# Substitutions across a nanobody's interface with a cofactor biosynthesis protein

The starting design was a 113-residue nanobody directed at a dinitrogenase iron-molybdenum cofactor biosynthesis domain-containing protein from Desulfobacterales.

Target sequence, possibly one domain of the protein: MIRIAIPVFHKRVSPVLDNCTRLLIIDFDQDSEISRQEISLVKFSLVERFNLIKKMNVNVIICCAISEVMDYMIHGTDIQLICGIVGDVNQVLAAHLSNQLDDASFNMPG

Starting nanobody: DVQLQASGGGSVQAGGSLRLSCVASQNLDDFYLMGWYRQVPGSQRERVALISEVRTNYAGSVEGRFTISRDNAKNSIYLQMNNLKPEDSAVYYCRANGPGSYWGQGTQVTVSS

Co-folded model of the target and the binder:
Amino acid sequence: MIRIAIPVFHKRVSPVLDNCTRLLIIDFDQDSEISRQEISLVKFSLVERFNLIKKMNVNVIICCAISEVMDYMIHGTDIQLICGIVGDVNQVLAAHLSNQLDDASFNMPG
Amino acid sequence: DVQLQASGGGSVQAGGSLRLSCVASQNLDDFYLMGWYRQVPGSQRERVALISEVRTNYAGSVEGRFTISRDNAKNSIYLQMNNLKPEDSAVYYCRANGPGSYWGQGTQVTVSS
Repeated sequence: MIRIAIPVFHKRVSPVLDNCTRLLIIDFDQDSEISRQEISLVKFSLVERFNLIKKMNVNVIICCAISEVMDYMIHGTDIQLICGIVGDVNQVLAAHLSNQLDDASFNMPG
Repeated sequence: DVQLQASGGGSVQAGGSLRLSCVASQNLDDFYLMGWYRQVPGSQRERVALISEVRTNYAGSVEGRFTISRDNAKNSIYLQMNNLKPEDSAVYYCRANGPGSYWGQGTQVTVSS
């Protein structure tokens, strides 16, 4: 089982993980989505966000932007970090499953 | 309660064409990725073609010969298979990913030399 976390705003990848209001958690068995849930992060500090991600056994983070501090903390774990991703969450998931996330349409300009 | 109904298989000579259809019991907008897989006896299912709202993806062995398409009005995806080869013989399964993952029953494709 692989657990993926995506910071979200409505149906899109949120601009910055450090201050996003909602975190989408999706569980996959191979290529099959088993479940999904959204967690409110409104009350969470940066450290509390990191601790939650660790406690939930997240394997992969797909996000747009991330601070150097959060990047450093995640780098100290086994979590795979995929940054620079923009777009509709479902289109991002489809691209991830079909190994097409490197397409320019999903990448932040610059 | 999602059901996928695959059809269109059959027997053809090498170089021939077939079109597979997969009808979903609900709107395709409920799924973010659909596709076709195939399986020969004794092997694992292998990806043939995937389609999302905006993109397609093909296995290298079928690229240029097979075309996946989507018709939201008919809740269907299709696989147009041209220039068929004996190695394309397999049971073909359609699949839908969304909240959940679903498989259709297979449809047999047999390509004779």

Numbering runs sequentially along each chain and follows no antibody scheme. Nothing was measured in a lab: every structure and every effect was a computed prediction.

The nanobody sat across a helical face of the target and a neighbouring strand. In CDR1, Tyr32 lay against target Glu33, Asn90, Leu93 and Ala94, hydrogen bonding to the glutamate, while binder Leu33 covered target Ala94 and Leu97. CDR2 spread over the helical face and an adjoining loop, from target Gln91 to Phe106. CDR3 met the strand region at target Asp31 and Ser32. Each new design was made from the best one so far, the incumbent, and compared with it.

## The helical face and its borders

The first design changed Arg55 to Tyr and Ser101 to Gln. Arg55 had formed a salt bridge with target Asp103, a hydrogen bond with Ser105 and a contact with Phe106, while binder Ser101 had hydrogen bonded to target Ser32. Predicted binding was far worse than that of the incumbent. No reliable pose emerged. Losing the salt bridge may have contributed, but the two substitutions could not be separated.

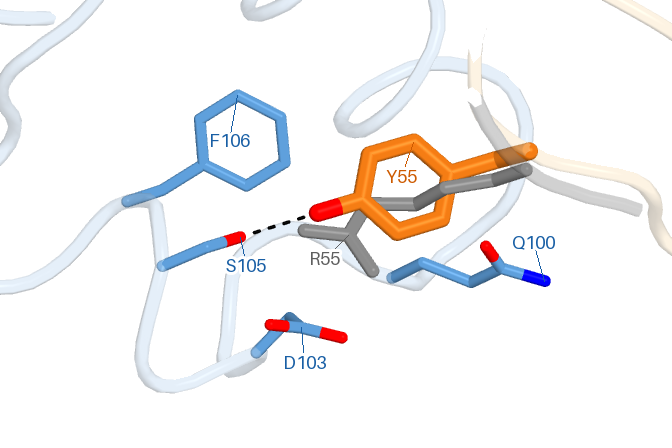
Arg55 to Tyr, with the old side chain in gray, the new one in orange, and target Gln100, Asp103, Ser105 and Phe106 in blue. Throughout, dashed lines are the polar contacts of just the one model drawn; the text goes by what most predictions agree on, which may be fewer bonds.

Glu53 to Tyr was paired with Thr56 to Ala. Glu53 had grazed target Gln91, and the backbone of Thr56 had hydrogen bonded to target Gln100. The prediction was that this nanobody may well bind much as before, and the incumbent stayed. Tyr53 rested against target Gln91, while Ala56 hardly reached target Gln100. Binder Arg55 and Asn57 both gained contact with that Gln100, and Asn57 stopped packing against target Ser98. Gains and losses perhaps cancelled.

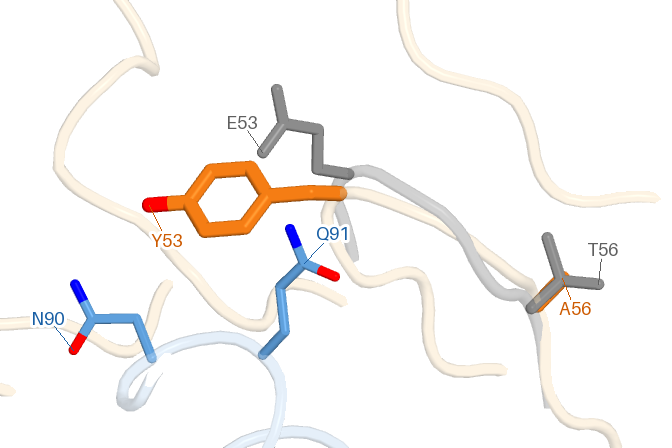
Glu53 to Tyr and Thr56 to Ala, with target Asn90 and Gln91.

Another design combined Leu33 to Ser with Gly98 to Ala. The leucine had covered target Ala94 and Leu97, and the glycine had just brushed target Glu33. Computed binding was much weaker, and the nanobody could not be placed with confidence. A small polar serine would probably cover that nonpolar patch poorly, though alanine might also have restricted the bend of CDR3.

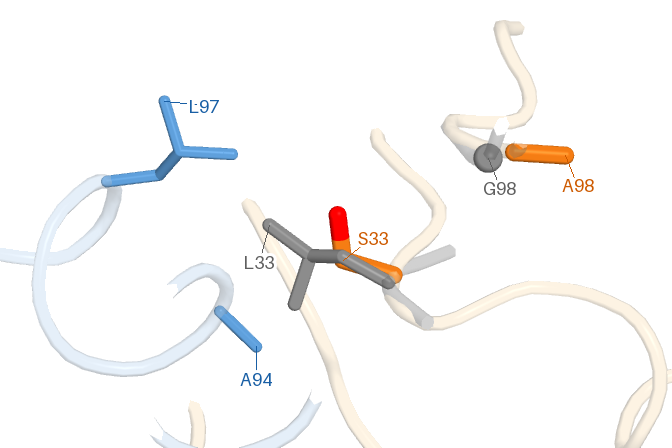
Leu33 to Ser and Gly98 to Ala, with target Ala94 and Leu97.

Tyr32 to Thr replaced the ring that lay among target Glu33, Asn90, Leu93 and Ala94. The modelled complex was likely far looser than the incumbent's, and had no dependable geometry. Threonine has a hydroxyl too, but is presumably too short to fill the site or carry that group to the target's glutamate.

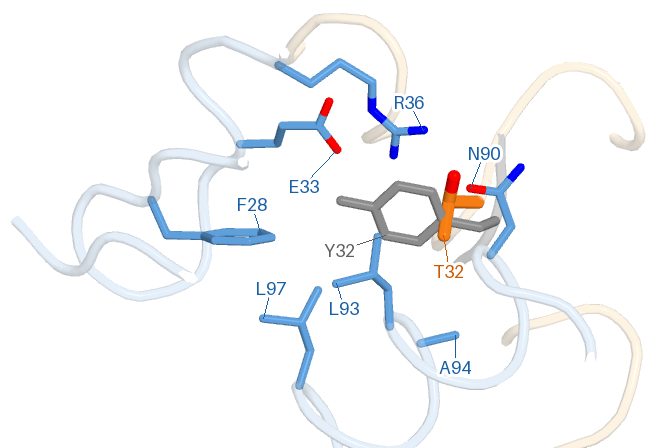
Tyr32 to Thr, with target residues including Glu33, Asn90, Leu93 and Ala94.

Ser52 to Val altered a CDR2 residue in only faint contact with target Ala94. The variant's predicted grip was much looser than before, with no trustworthy pose. So slight a contact did not explain the loss, although a branched side chain might have crowded the interface or disturbed the loop.

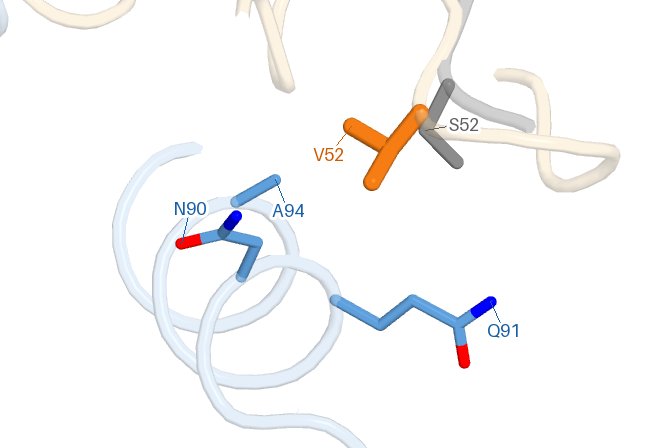
Ser52 to Val, with target Asn90, Gln91 and Ala94.

Tyr32 to Trp put a larger ring where tyrosine had bonded to target Glu33 and leaned on the helix. Binding was computed to be far worse than the incumbent's, and the placement was uncertain. Aromatic character alone seemed insufficient, since the indole differs in both shape and the position of its hydrogen bond donor.

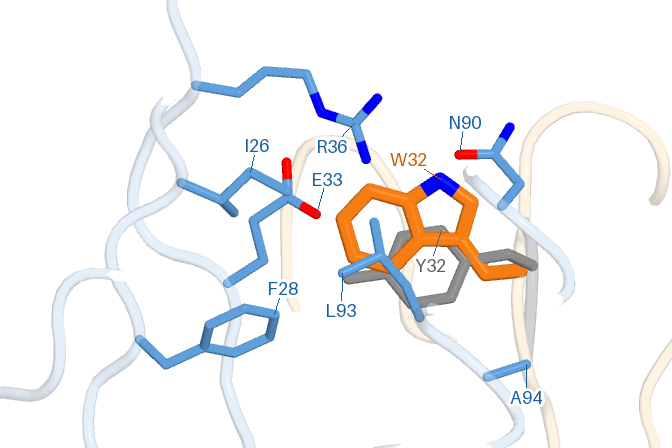
Tyr32 to Trp, laid onto the earlier design's pose, with target residues including Phe28, Glu33, Asn90 and Leu93.

Arg55 to His changed the residue that had engaged target Asp103, Ser105 and Phe106. With it, the nanobody was predicted to bind more avidly, and this design became the incumbent. His55 nestled against target Gln100, Asp103 and Phe106, with a hydrogen bond to the aspartate in place of the salt bridge. The bond to target Ser105 went, but binder Glu53 gained one to target Gln91. A compact polar ring may have seated CDR2 better than a long side chain could.

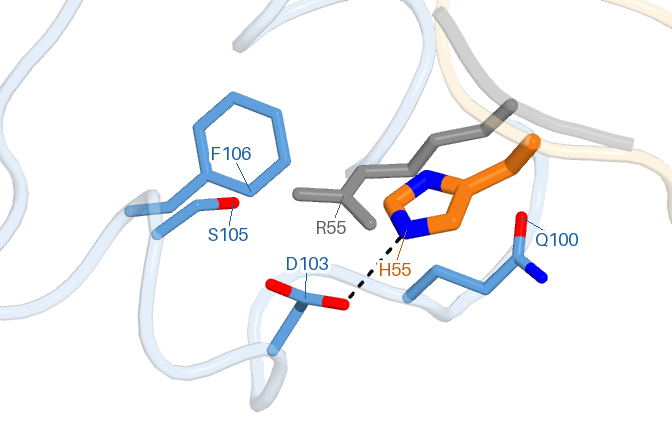
Arg55 to His, with target Gln100, Asp103, Ser105 and Phe106.

## Where CDR1 meets target Glu33

On the His55 incumbent, Tyr32 to Trp was combined with Gly98 to Leu. Tyr32 had bonded to target Glu33 and touched Asn90, Leu93 and Ala94, while Gly98 had skimmed the same glutamate. Predicted binding was far weaker, and no clear pose formed. Tryptophan had already been costly alone, so the leucine's effect remained unknown.

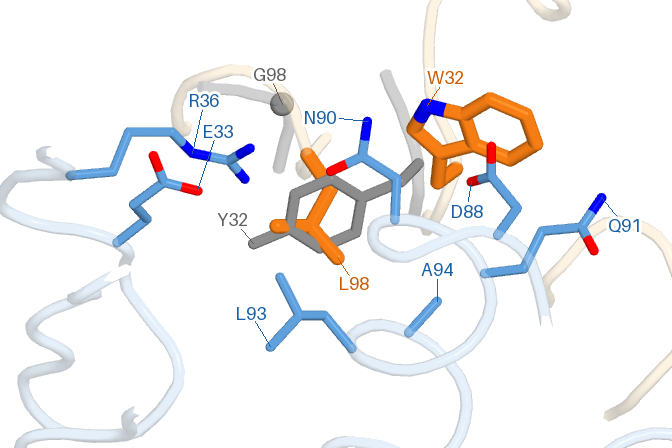
Tyr32 to Trp and Gly98 to Leu, with target residues including Glu33, Arg36, Asn90 and Leu93.

Tyr32 to Phe kept the ring that lay on the target helix, without the hydroxyl available to target Glu33. The complex was expected to be much looser than with the incumbent. Its contacts could not be read reliably, but the result suggested that the site needed the hydroxyl as well as the ring, probably for that hydrogen bond.

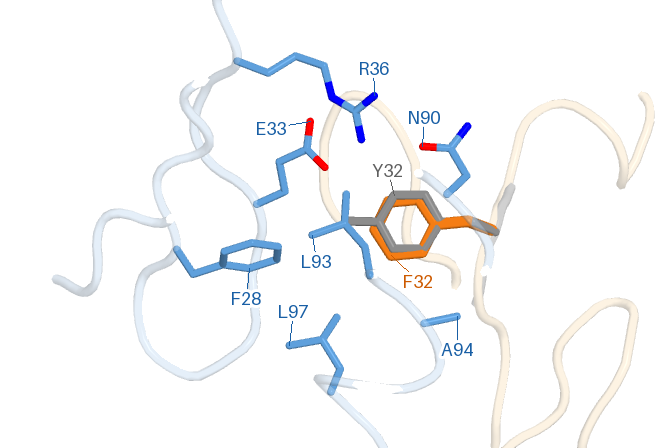
Tyr32 to Phe, with target residues including Glu33, Asn90, Leu93 and Ala94.

## The CDR2 tip and the CDR3 loop

Val54 to Ala came with Pro99 to Ala. In the incumbent, the valine had touched target Phe106 and the proline target Arg36. This variant's computed grip was looser than before. Ala54 only grazed target Gln91, and Ala99 found no consistent partner. Both substitutions trimmed nonpolar surface, and either could have caused the decline.

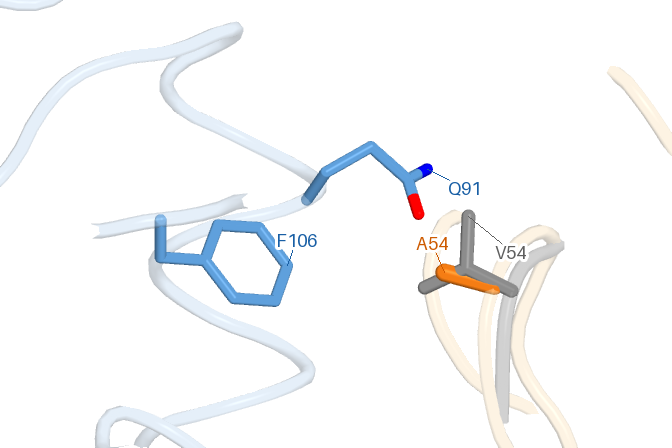
Val54 to Ala, with target Gln91 and Phe106.

Pro99 to Asn came with Ser101 to His. Pro99 had rested on target Arg36, while Ser101 had bonded to target Ser32 and paired backbone to backbone with target Glu33. Predicted binding was better than that of the incumbent, and both substitutions were carried forward. Asn99 lightly touched target Glu33. His101 lay against target Ser32, no longer bonding to it, but kept the backbone pairing and added a hydrogen bond to the main chain of target Glu33. Binder Asn97 also gained a bond to that main chain. The pair probably fitted CDR3 more closely along the strand, though neither substitution was tested alone.

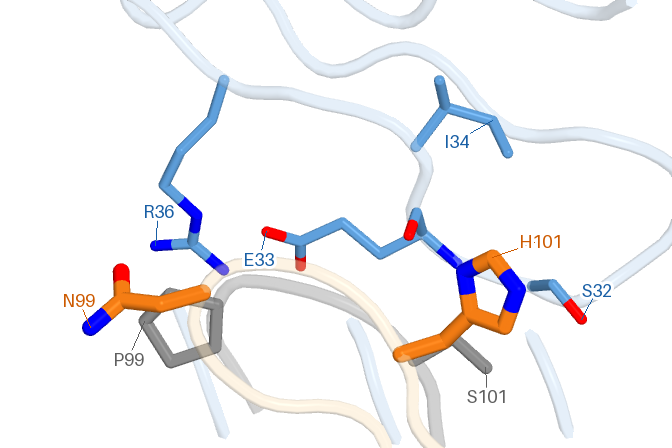
Pro99 to Asn and Ser101 to His, with target Ser32, Glu33, Ile34 and Arg36.

The next design changed Asn97 to Leu and His101 to Ser. Asn97 had bonded to the backbone of target Asp31 and Glu33, and His101 to that of Glu33. By the prediction, this nanobody may well bind far less avidly. The new leucine made only glancing contact with target Asp31, Glu33 and Leu97, and Ser101 merely rested on target Ser32. Binder Val54 shifted from target Gln91 to Phe106. The lost strand bonds were the likely cause, and both altered positions had supplied them.

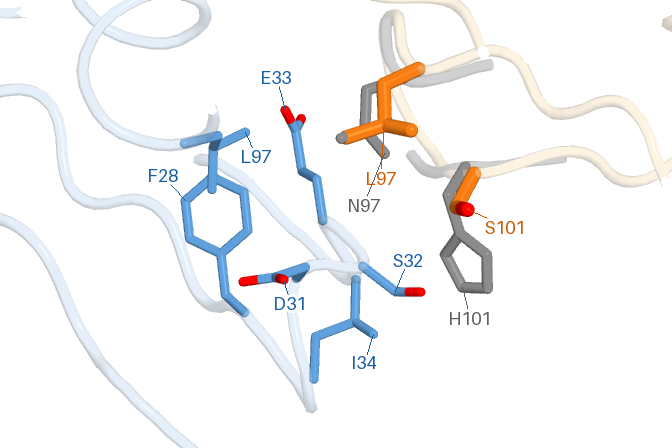
Asn97 to Leu and His101 to Ser, with target residues including Asp31, Ser32, Glu33 and Leu97.

Val54 to Ser made a small polar residue of one that, in this incumbent, lay against target Gln91. The modelled grip was looser than before. Ser54 scarcely reached the glutamine, and binder Glu53 lost its hydrogen bond to it. As the earlier alanine design had hinted, valine's bulk may have steadied this part of CDR2.

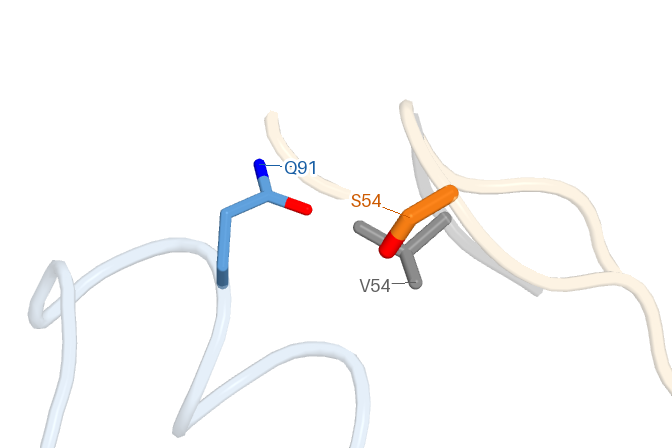
Val54 to Ser, with target Gln91.

Arg95 to Lys exchanged one positive side chain for another. The arginine had lain against target Asp31, formed a salt bridge with it, and hydrogen bonded to its backbone and to target Ser32. The predicted complex was likely far tighter, and this design became the incumbent. Lys95 kept all those polar interactions but packed against target Ser32 instead of Asp31. Its smaller charged tip may have fitted more easily, though so modest a change in contacts did not explain the size of the gain.

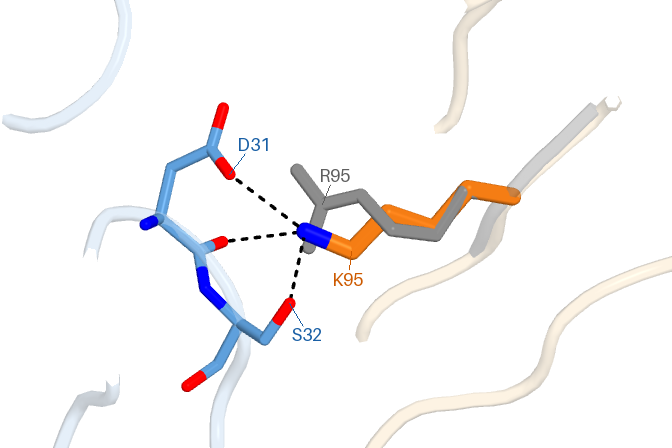
Arg95 to Lys, with target Asp31 and Ser32.

## The strand edge and the neighbouring helix

Thr56 to Asn was combined with His101 to Arg. Thr56 had bonded through its backbone to target Gln100, and His101 had lain along target Ser32 and Glu33. The variant's expected grip was much looser than before. Asn56 kept its backbone bond. Arg101 kept the backbone pairing with target Glu33 but lost histidine's packing and additional bond there, while binder Lys95 stopped packing against target Ser32. These changes pointed toward position 101 without excluding an effect of Asn56.

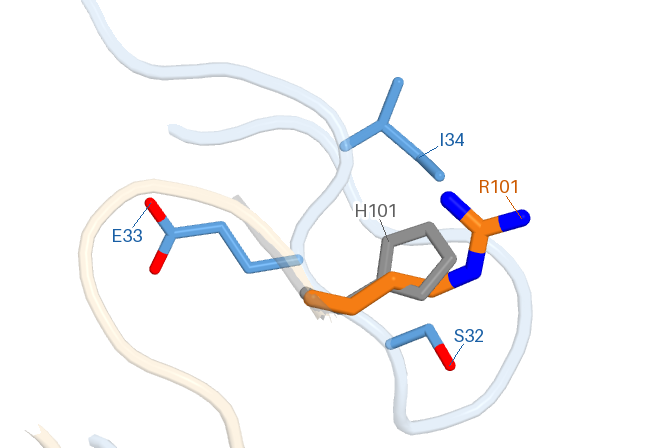
His101 to Arg, with target Ser32, Glu33 and Ile34.

Leu50 to Thr was paired with Gly100 to Asp. The leucine had rested on target Ser98, and the glycine's backbone had bonded to target Glu33. Computed binding was far worse than the incumbent's, with no credible pose. Aspartate might have repelled the glutamate or strained the loop, and threonine might have fallen short of the helix.

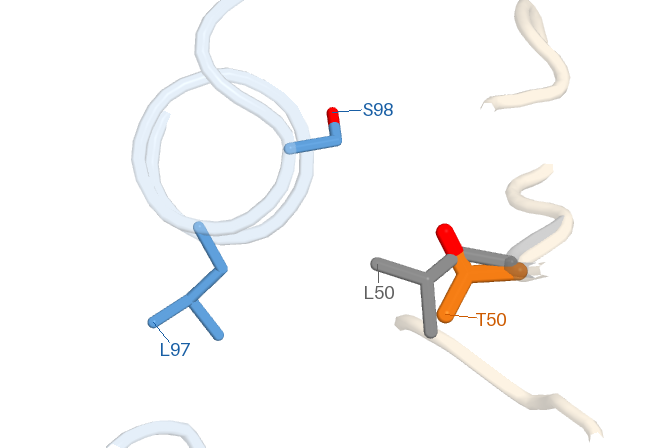
Leu50 to Thr, laid onto the earlier design's pose, with target Leu97 and Ser98.

Tyr32 to Asp placed a short acid where the ring had met target Glu33, Asn90, Leu93 and Ala94. The nanobody was predicted to bind far less avidly, and its position was unresolved. Like every other replacement here, aspartate lacked the hydroxyl-bearing ring, and it probably added repulsion from target Glu33.

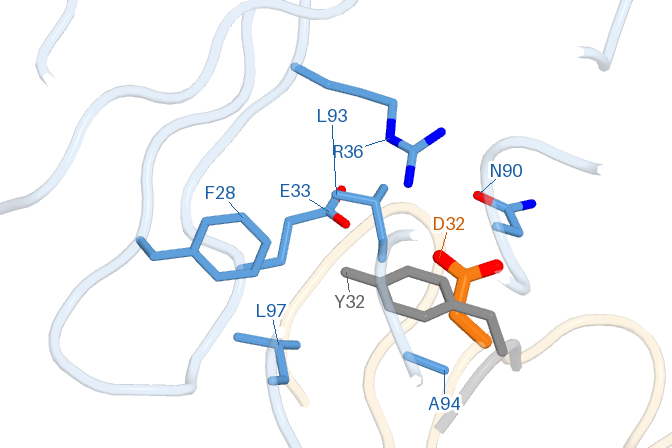
Tyr32 to Asp, laid onto the earlier design's pose, with target residues including Glu33, Asn90, Leu93 and Ala94.

Lys95 to Arg came with Asn97 to Leu. Lys95 had held target Asp31 and Ser32, and Asn97 the backbone of target Asp31 and Glu33. Modelled binding was much weaker, and no convincing arrangement appeared. Restoring arginine undid a large gain. Leucine, whose side chain cannot hydrogen bond, probably added to the loss, because the otherwise identical design with Arg95 and Asn97 had held a defined pose.

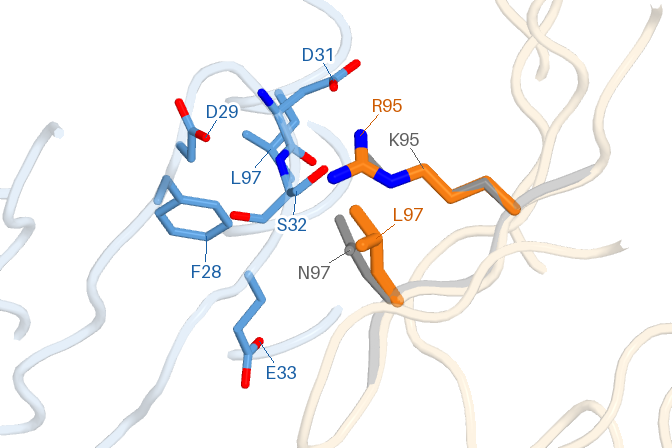
Lys95 to Arg and Asn97 to Leu, laid onto the earlier design's pose, with target residues including Asp31, Ser32 and Glu33.

Gly100 to Ser was combined with His101 to Leu. Both old residues had hydrogen bonded to target Glu33, and the histidine had also touched target Ser32. The computed complex was likely far looser than the incumbent's, and its contacts could not be assigned. Serine may have hindered a backbone shape open to glycine, or leucine may have been unable to replace histidine's polar contact.

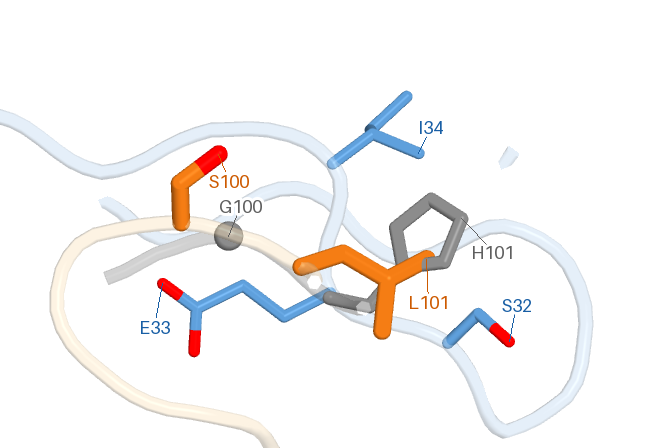
Gly100 to Ser and His101 to Leu, with target Ser32, Glu33 and Ile34.

## The whole interface

The best design carried Arg55 to His, Arg95 to Lys, Pro99 to Asn and Ser101 to His. It was predicted to bind far better than the starting nanobody, through a confidently modelled interface.

Final nanobody: DVQLQASGGGSVQAGGSLRLSCVASQNLDDFYLMGWYRQVPGSQRERVALISEVHTNYAGSVEGRFTISRDNAKNSIYLQMNNLKPEDSAVYYCKANGNGHYWGQGTQVTVSS

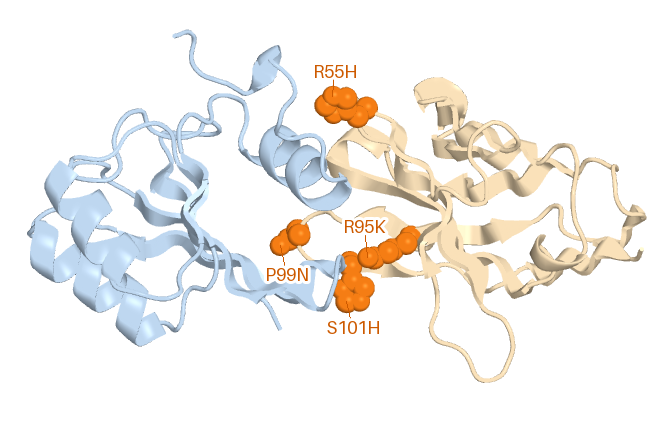
The final complex, with the target in pale blue, the binder in pale orange and the side chains that differ from the start as orange spheres.

Along the target's Asp31, Ser32 and Glu33, the predictions favored a binder rich in hydrogen bonds. Lysine was much preferred to arginine at binder position 95, opposite target Asp31, which framework Tyr37 also bonded. Binder Asn97 and His101 engaged the target's main chain, and the backbones of Asn99 and Gly100 bonded to target Glu33. Asn99 and His101 were supported as a pair.

On the helical face, the predictions favored tyrosine at binder position 32, where Thr, Trp, Phe and Asp each brought a large loss. They also favored a compact polar histidine at 55, valine's nonpolar bulk at 54 and serine over valine at 52. Keeping the leucines at 33 and 50 looked prudent, though that evidence came from paired substitutions. With the same caveat, the predictions argued against replacing the CDR3 glycines at 98 and 100, putting leucine at 97 or 101, or placing a long glutamine or arginine at 101.